# Fitting a helical minibinder to a YlxR domain-containing protein

The site on this YlxR domain-containing protein from Nannocystaceae mixes leucine-rich helices with charged side chains and exposed loop backbone. A binder has to cover the greasy surface without stranding polar groups away from water.

Target sequence: MPERTCIGCRVTRDPGGLLRFRRSVDGYIVPATSARTSVGRSAYLCPSYACFQQARKRRAFSRSFAKSGAIHLDPRNDDVWARLWSVTLRDLRGAVERIPTRHPRRRGLEQLLFELSSQPAAPREAVPERSTGTTPASHETAASRQDAPKGEAHHG

Starting 64-residue binder: QEELIRKLARLLAKLEDMKEVVREYFSDDDEKRELLNHIQIITQMIIHNMKNQKKKMKMKEIIQ

The predicted pose of the binder on its target:
Amino acid sequence: MPERTCIGCRVTRDPGGLLRFRRSVDGYIVPATSARTSVGRSAYLCPSYACFQQARKRRAFSRSFAKSGAIHLDPRNDDVWARLWSVTLRDLRGAVERIPTRHPRRRGLEQLLFELSSQPAAPREAVPERSTGTTPASHETAASRQDAPKGEAHHG
Amino acid sequence: QEELIRKLARLLAKLEDMKEVVREYFSDDDEKRELLNHIQIITQMIIHNMKNQKKKMKMKEIIQ
């Protein structure tokens, strides 16, 4: 299979290790539901929160589908994340249904899916960028490491 | 607050169980890889939420 490039970190790798996204007919960016029937443009992303944040900052989803028609995309890509979350829960439910009913882990995994459905969250930008009071010691390691490029790129 | 962090930690442990089950019960390499990738990014999001909750707890201790 040909290699694909992550739209977040720009590393080229085996597509089996990447998330895949497509444009719906209505112009939304959706996770691919099946590779077998996928005709047309796809965008690929490492299964990494950092790569999702990089794609958001780079407007990479919009750029990847620029020739495919109109794109409806919020600046923070909250819709992309929400759809990814929803599709993932659906696919995991299907996976759990394949486990033998007697499997000792099946009930725990069903509970996992129920709990996950109650806390989907769009990623929020890191809050503290100037929490450095006068206390010197332990504060500096957290604030500047969070991939935040300073651009406050988001508006409502 | 601390109960939410413990709940998130339990979710992470169960997500590792899910990875094991996917590896055991799915033989199609493409389907398996897709599910593992989806579990991976969900896992990282839960970790991110835990870090945010821990920051909120530290912020409350400092502000009050």
């Amino acid at each position: 299979m040909p290699e694909r490039t992550c739209i977040g970190c720009r590393v080229t790798r085996d597509p089996g290790g990447l998330l895949r996204f497509r444009r719906s007919v209505d112009g939304y960016i959706v996770p691919a539901t099946s590779a077998r029937t996928s005709v047309g443009r796809s965008a690929y992303l490492c299964p990494s929160y950092a790569c999702f944040q990089q794609a958001r900052k780079r407007r990479a989803f919009s750029r990847s589908f620029a020739k495919s028609g109109a794109i409806h995309l919020d600046p923070r890509n909250d819709d992309v994340w929400a759809r990814l979350w929803s599709v993932t829960l659906r696919d995991l439910r299907g996976a759990v249904e394949r486990i033998p009913t007697r499997h000792p882990r099946r009930r725990g995994l069903e509970q996992l899916l129920f709990e996950l459905s109650s806390q989907p969250a769009a990623p929020r930008e890191a809050v503290p960028e100037r929490s450095t009071g006068t206390t010197p010691a332990s504060h500096e390691t957290a604030a500047s490491r969070q991939d935040a490029p300073k651009g406050e790129a988001h508006h409502g | 607050q601390e109960e939410l962090i413990r709940k998130l930690a339990r979710l992470l442990a169960k997500l590792e169980d899910m990875k094991e089950v996917v590896r055991e019960y799915f033989s199609d390499d493409d389907e398996k890889r897709e599910l593992l990738n989806h579990i991976q990014i969900i896992t990282q999001m839960i970790i991110h939420n835990m870090k945010n909750q821990k920051k909120k707890m530290k912020m409350k201790e400092i502000i009050q």

All structures and binding outcomes here are computational predictions, with no measurement behind them. Each trial starts from the best design so far and is compared with it. Changes are always in the binder, whose two helices are joined by a short loop.

## The hydrophobic middle of the site

Trial 1 combines F26->M and I39->G. F26, in the loop, rests on target A95 and R98, while I39 in helix 2 touches target L92. The variant underperforms badly in silico, and no reliable pose emerges. Glycine removes a hydrophobic side chain and tends to destabilize helices, and methionine gives up a flat ring, so either could be responsible.

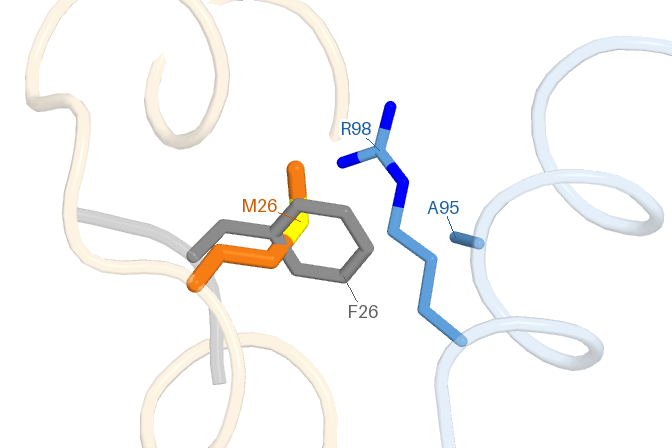
F26->M beside target A95 and R98, with the old side chain gray, the new one orange and target residues blue. Each close-up shows one of several predicted models, with close polar atoms joined by dashes; the text goes by what most predictions agree on, which may be fewer bonds.

Trial 2 makes one change in helix 1, M18->Y, where methionine lies among target L92, V96, L109 and L112. Predicted binding is stronger, and Y18 is carried forward. The tyrosine contacts target L92, V96, L109 and L113 and hydrogen-bonds to the L92 backbone. A broad, rigid ring probably fills this hydrophobic pocket better than a flexible chain.

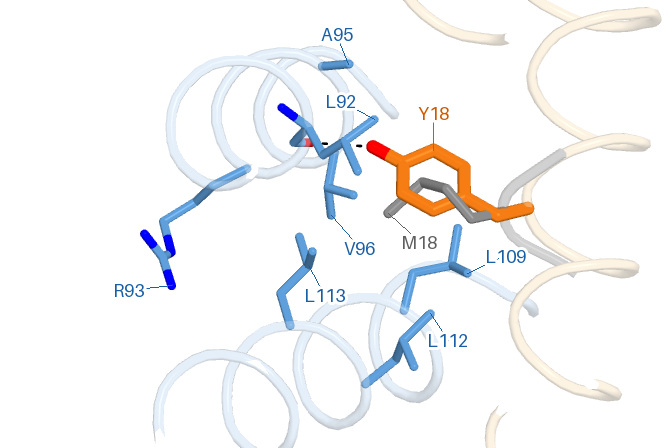
M18->Y among target L92, V96, L109, L112 and L113.

Trial 3 pairs Y18->R, in that same pocket, with E34->G in helix 2, where glutamate only grazes target T33 and S34. This design falls far behind in the prediction and has no dependable docking arrangement. Burying a charge among leucines is a likely cause, although the helical glycine may also contribute.

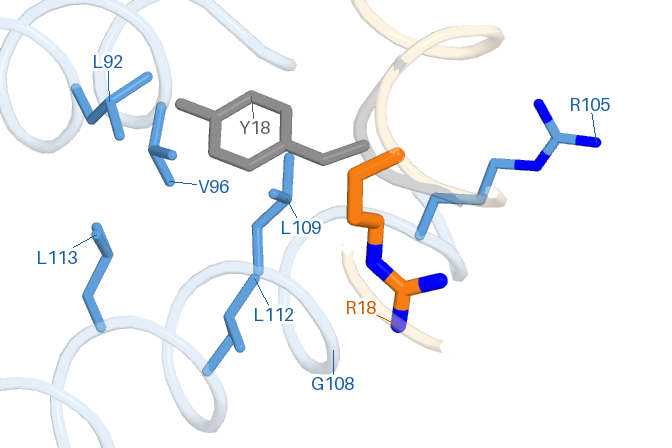
Y18->R with target L92, V96, L109 and L113.

Trial 4 brings L11->M, K14->Y and I41->Q. In helix 1, L11 touches target L112 and E115, and K14 lies on L112 while forming a salt bridge with E115. I41 in helix 2 sits against target L19, P47, W81 and L84. The set is predicted to be very harmful, leaving the pose uncertain. A polar amide in the greasy surroundings of position 41 is a plausible culprit, but it is not tested alone.

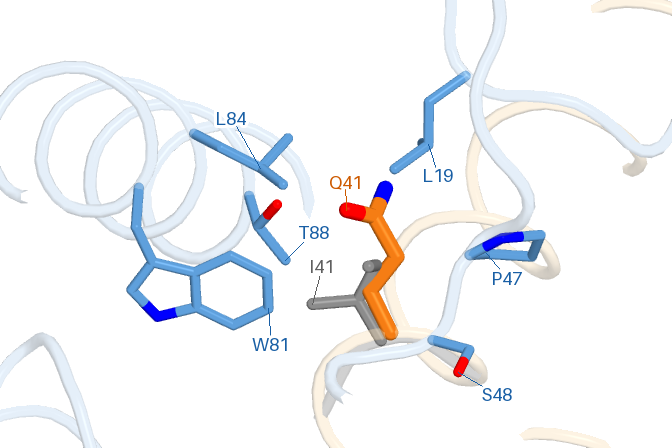
I41->Q laid onto the earlier design's pose, near target L19, P47, W81 and L84.

## The rim and the target's tail

Trial 5 tries L11->Q, H38->K and N49->R. L11 meets target L112 and E115. In helix 2, H38 covers target T88, D91 and L92 with a hydrogen bond to D91, and N49 has no stable partner. The trio outperforms the best design so far in silico, and all three are kept.

Q11 now lies on target L112 and L116 and hydrogen-bonds to Q119. K38 retains the histidine's neighbors and forms a salt bridge with target D91. R49 reaches the target's tail, bonding to the backbone of P120 and A121 and touching P123. Any of these could offset the accompanying loss of the bridge from binder K14 to target E115.

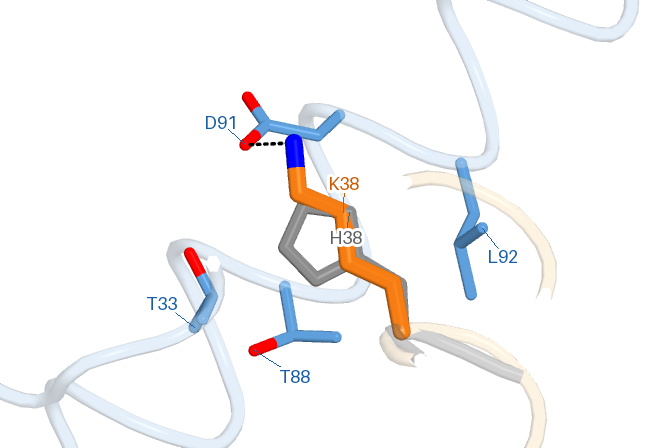
H38->K near target T88, D91 and L92, with the old binder laid onto the new pose.

Trial 6 tests D30->H at the start of helix 2, where aspartate makes no lasting target contact. The prediction hardly moves, so D30 stays. Histidine finds no partner either, as expected of a position outside the interface.

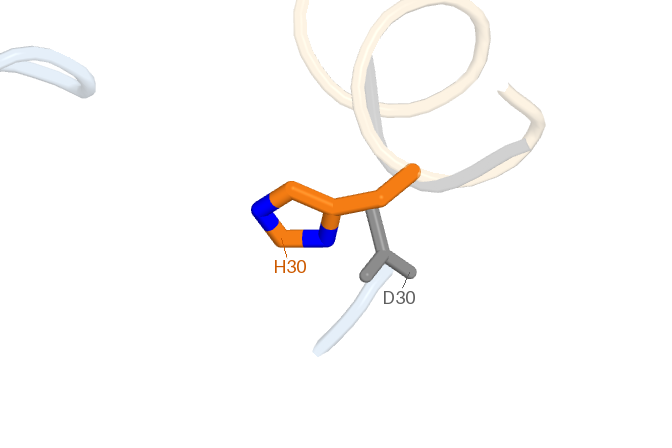
D30->H with the old binder laid onto the new pose and no target residue close enough to draw.

Trial 7 combines Q11->I, E34->L and N52->D. Q11 has its contacts with target L112, L116 and Q119, E34 hydrogen-bonds to target S34, and N52 in helix 2 brushes target E125. Predicted binding is about level, and none is adopted. I11 touches target L116, L34 lies on target S34 and A35, and D52 is unpaired. Binder K14 regains its bridge to target E115, so the lost hydrogen bonds may be either minor or compensated.

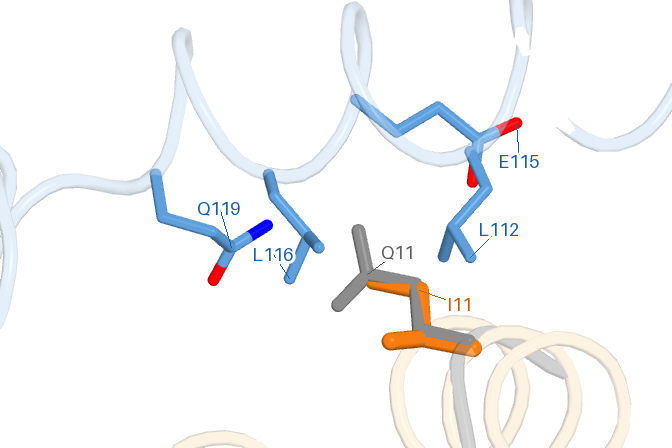
Q11->I beside target L112, E115, L116 and Q119, with the old binder laid onto the new pose.

## Side chains facing the target's helices

Trial 8 is I46->L, at a helix 2 position touching target W85 and L116. It is predicted to be harmless but no improvement, so I46 remains. Leucine reaches the same two residues, suggesting that the exact branching matters little.

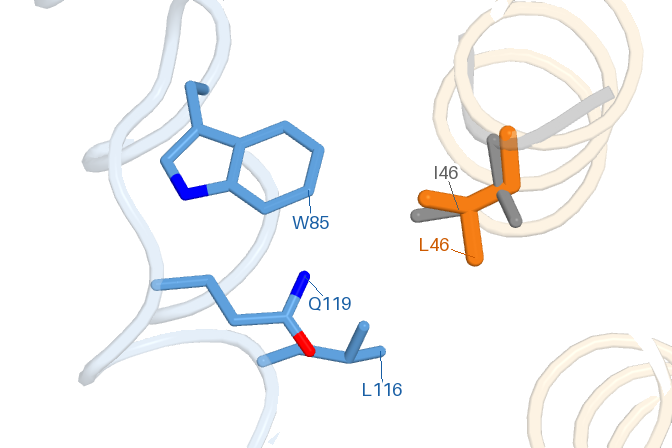
I46->L near target W85 and L116.

Trial 9 makes Y18->F. The tyrosine occupies the pocket of target L92, V96, L109 and L113, and now hydrogen-bonds to the backbone of both L92 and V96. The two designs come out about even in the prediction, and Y18 stays. Phenylalanine keeps all four packing partners without those bonds, which points to the ring, more than the hydroxyl, as the advantage over methionine.

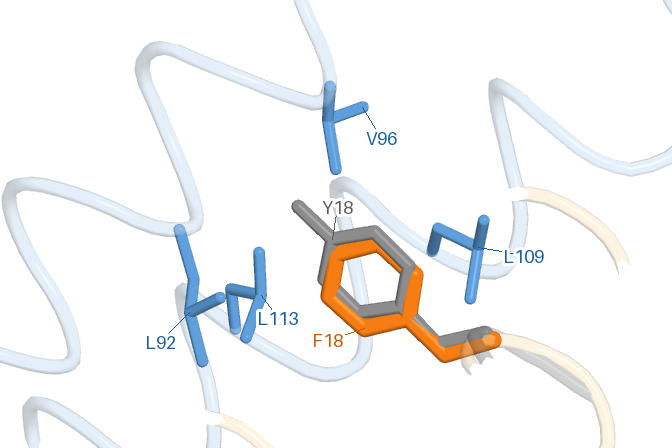
Y18->F among target L92, V96, L109 and L113, with the old binder laid onto the new pose.

Trial 10 introduces E31->D, K38->W and I46->V in helix 2. E31 forms a salt bridge with target R98, K38 forms one with target D91, and I46 touches target W85 and L116. Predicted binding is weaker. D31 preserves its bridge, but W38 leaves D91 for target L19, P31, T33, L84 and T88, and V46 scarcely reaches its neighbors. The lost charge pair and the shorter side chain at 46 are both reasonable suspects.

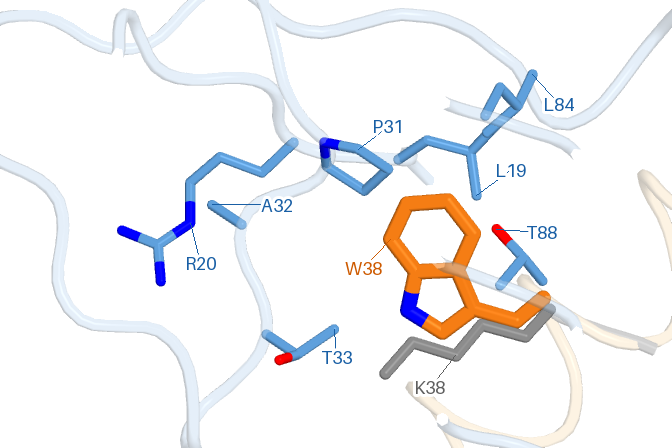
K38->W near target L19, P31, T33, L84 and T88, with the old binder laid onto the new pose.

Trial 11 couples L15->R with R49->N. L15 in helix 1 rests on target L112, and R49 holds the target's tail at P120, A121 and P123. The pair comes out far behind in the prediction. R15 makes only glancing contact with target L112, and N49 with target Q119. Earlier designs dock with N49, so I suspect the charge replacing leucine at 15, though the effects are not separated.

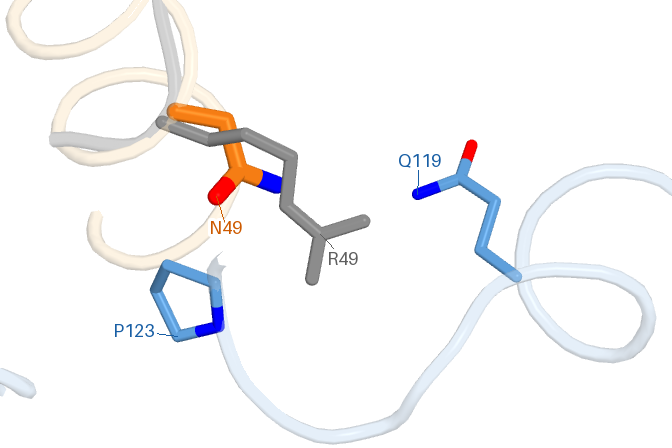
R49->N near target Q119 and P123, with the old binder laid onto the new pose.

Trial 12 makes E24->D, Y25->V and K38->N. At the end of helix 1, E24 has no steady partner and Y25 leans on target H103, while K38 pairs with target D91. The result underperforms in silico. D24 remains unpaired, V25 only skims target I99, P100 and H103, and N38 touches target T88 and L92 but misses D91. Shorter side chains at 25 and 38 may simply lack the reach.

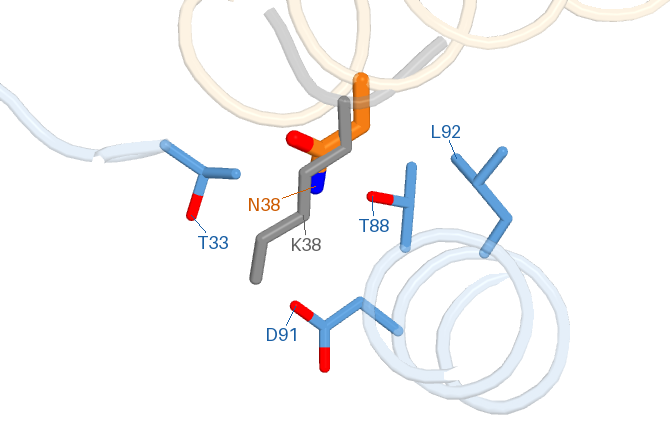
K38->N beside target T88, D91 and L92.

Trial 13 exchanges two helix 2 residues with I42->M and M45->I. I42 contacts target W85, T88 and L89, and M45 contacts target W81, L84 and W85. Predicted binding is essentially unchanged, and the swap is not kept. M42 holds the same partners and I45 retains both tryptophans, so this patch seems to accept different hydrophobic shapes.

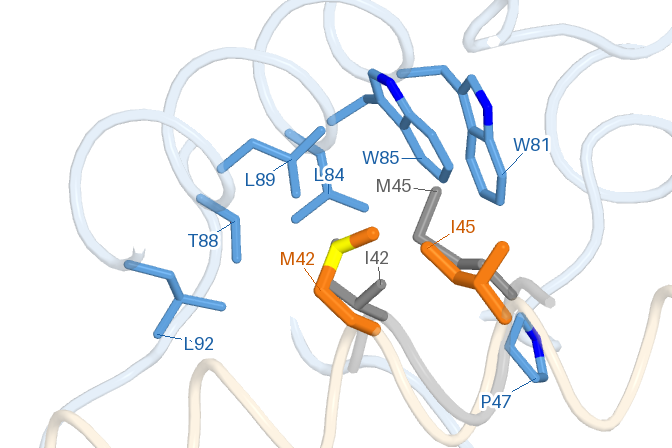
I42->M and M45->I against target W81, L84, W85, T88 and L89.

Trial 14 combines D30->E, K38->H and H48->L. Neither D30 nor H48, farther along helix 2, has a steady contact in the best design so far, while K38 bridges to target D91. Together they are predicted to be harmful. E30 stays free, L48 meets target Y49 and P123, and H38 touches target T88, D91 and L92 without the salt bridge. All three variants that replace K38 lose that bridge and fall behind, which suggests it matters, though each carries other changes.

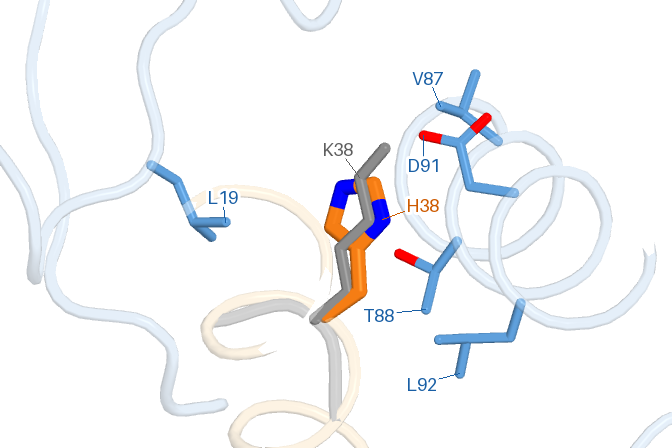
K38->H near target T88, D91 and L92, with the old binder laid onto the new pose.

## The binder's turn and the ends of helix 2

Trial 15 pairs Y25->E with R33->N. Y25 touches target H103, and R33, early in helix 2, has no lasting contact at this stage. This variant comes out ahead in the prediction, and both changes are carried forward. E25 lies against target P100 and H103, and N33 against target G16, while binder E20 loses a salt bridge to target R105. These modest contacts do not clearly explain the gain. Reduced positive charge might suit the arginine-rich target, but neither change can be credited alone.

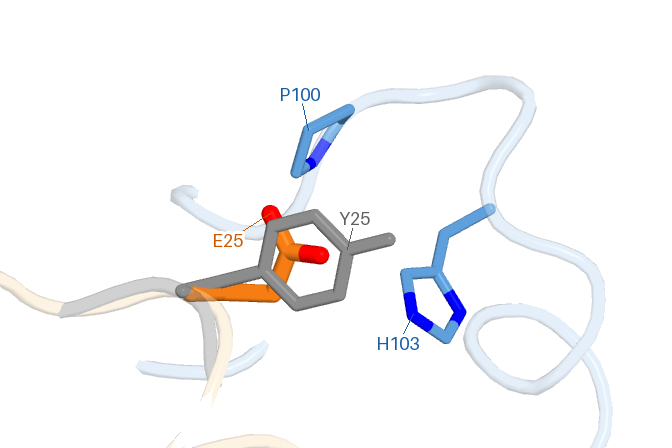
Y25->E beside target P100 and H103, with the old binder laid onto the new pose.

Trial 16 tries D30->I, M45->Q and N52->Y. Of the old residues, only M45 has firm contacts, with target W81, L84 and W85. The set is neutral in silico and is left behind. I30 grazes target A35 and R36, Y52 finds nothing, and Q45 touches target W81, W85 and P123. Position 45 may be exposed enough for glutamine to lie on the rings with its amide in water.

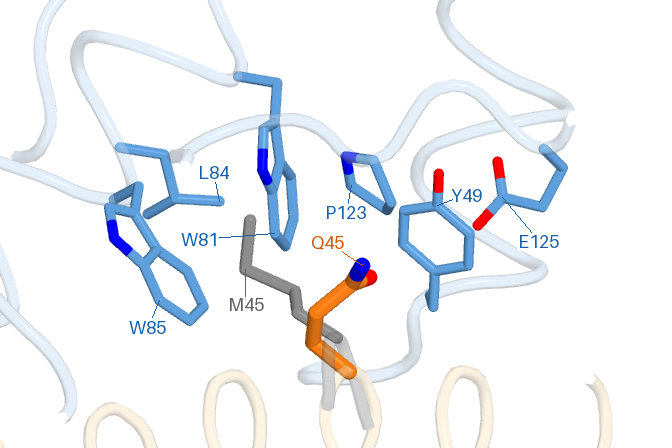
M45->Q near target W81, L84, W85 and P123.

Trial 17 shortens a residue touching target A35 with E34->D. No real difference is predicted, so E34 remains. Aspartate only brushes target A32, T33 and S34, suggesting that this edge contact contributes little.

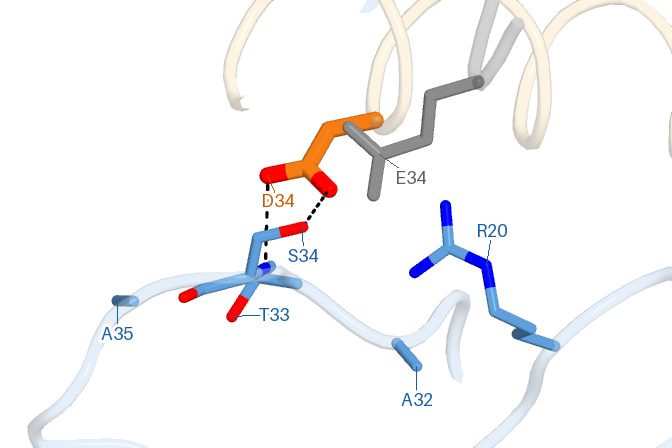
E34->D beside target A32, T33, S34 and A35.

Trial 18 is K56->R, far along helix 2, where lysine has no steady target partner. Predicted binding holds level, and K56 stays. Arginine keeps the charge and is likewise unpaired, though binder R49 picks up a hydrogen bond to the backbone of target A121.

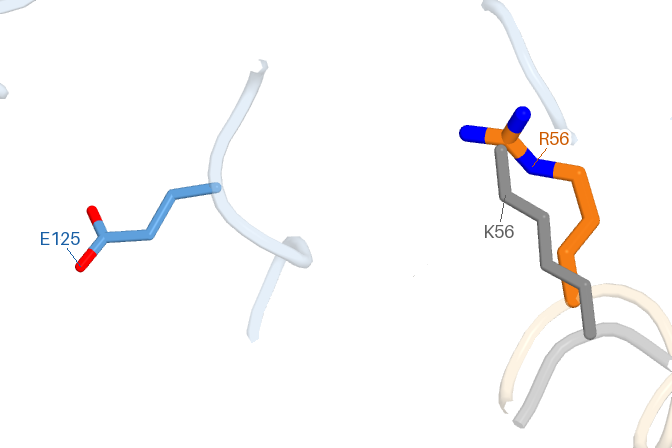
K56->R with target E125.

Trial 19 combines D30->L and N33->Q, where D30 is free and N33 touches target G16. The variant ties in the prediction and is not adopted. L30 just reaches target A35 and Q33 keeps the G16 contact, so the local packing is probably little altered.

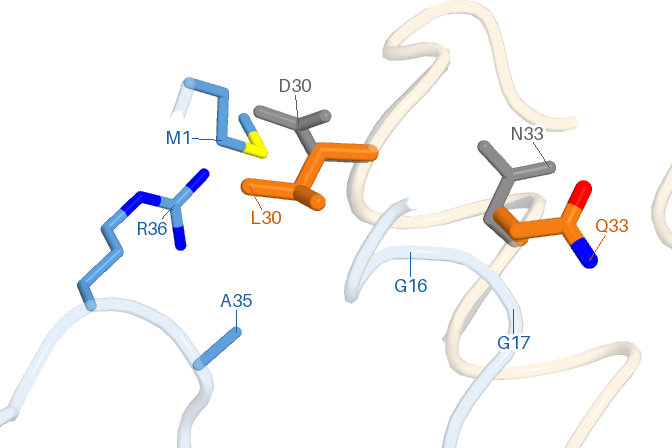
D30->L and N33->Q near target G16 and A35.

## What this target wants from a binder

The best design overall comes from trial 15 and carries L11->Q, M18->Y, Y25->E, R33->N, H38->K and N49->R. Its interface is confidently modelled, and its predicted binding is far stronger than that of the start.

Final sequence: QEELIRKLARQLAKLEDYKEVVREEFSDDDEKNELLNKIQIITQMIIHRMKNQKKKMKMKEIIQ

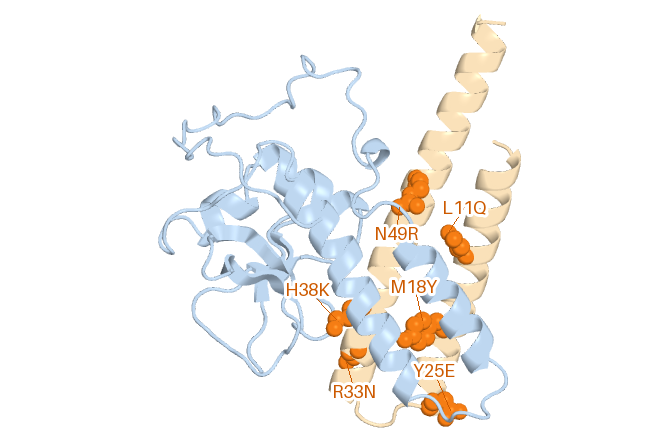
The final complex, with the target pale blue, the binder pale orange and side chains that differ from the start as orange spheres.

The predictions most clearly favor an aromatic ring, tyrosine or phenylalanine, at binder position 18, among target L92, V96, L109 and L113. With less certainty, they favor lysine at 38 opposite target D91, and E25 together with N33. An acid at 31 keeps its pairing with target R98. Q11 and R49 arrive in a favorable set, but isoleucine appears tolerated at 11, and R49 has no steady contact in the final model.

The rest of the interface rests largely on binder L15, V21, F26, I39, I41, I42, M45 and I46, which the predictions support keeping hydrophobic, with some latitude in shape at 42, 45 and 46 and room for glutamine at 45. Positions 30, 34, 52 and 56 look permissive. Judging from combined changes, the things to avoid are charge at 15 or 18, a polar side chain at 41, glycine within helix 2, and replacements at 38 that give up the salt bridge to target D91.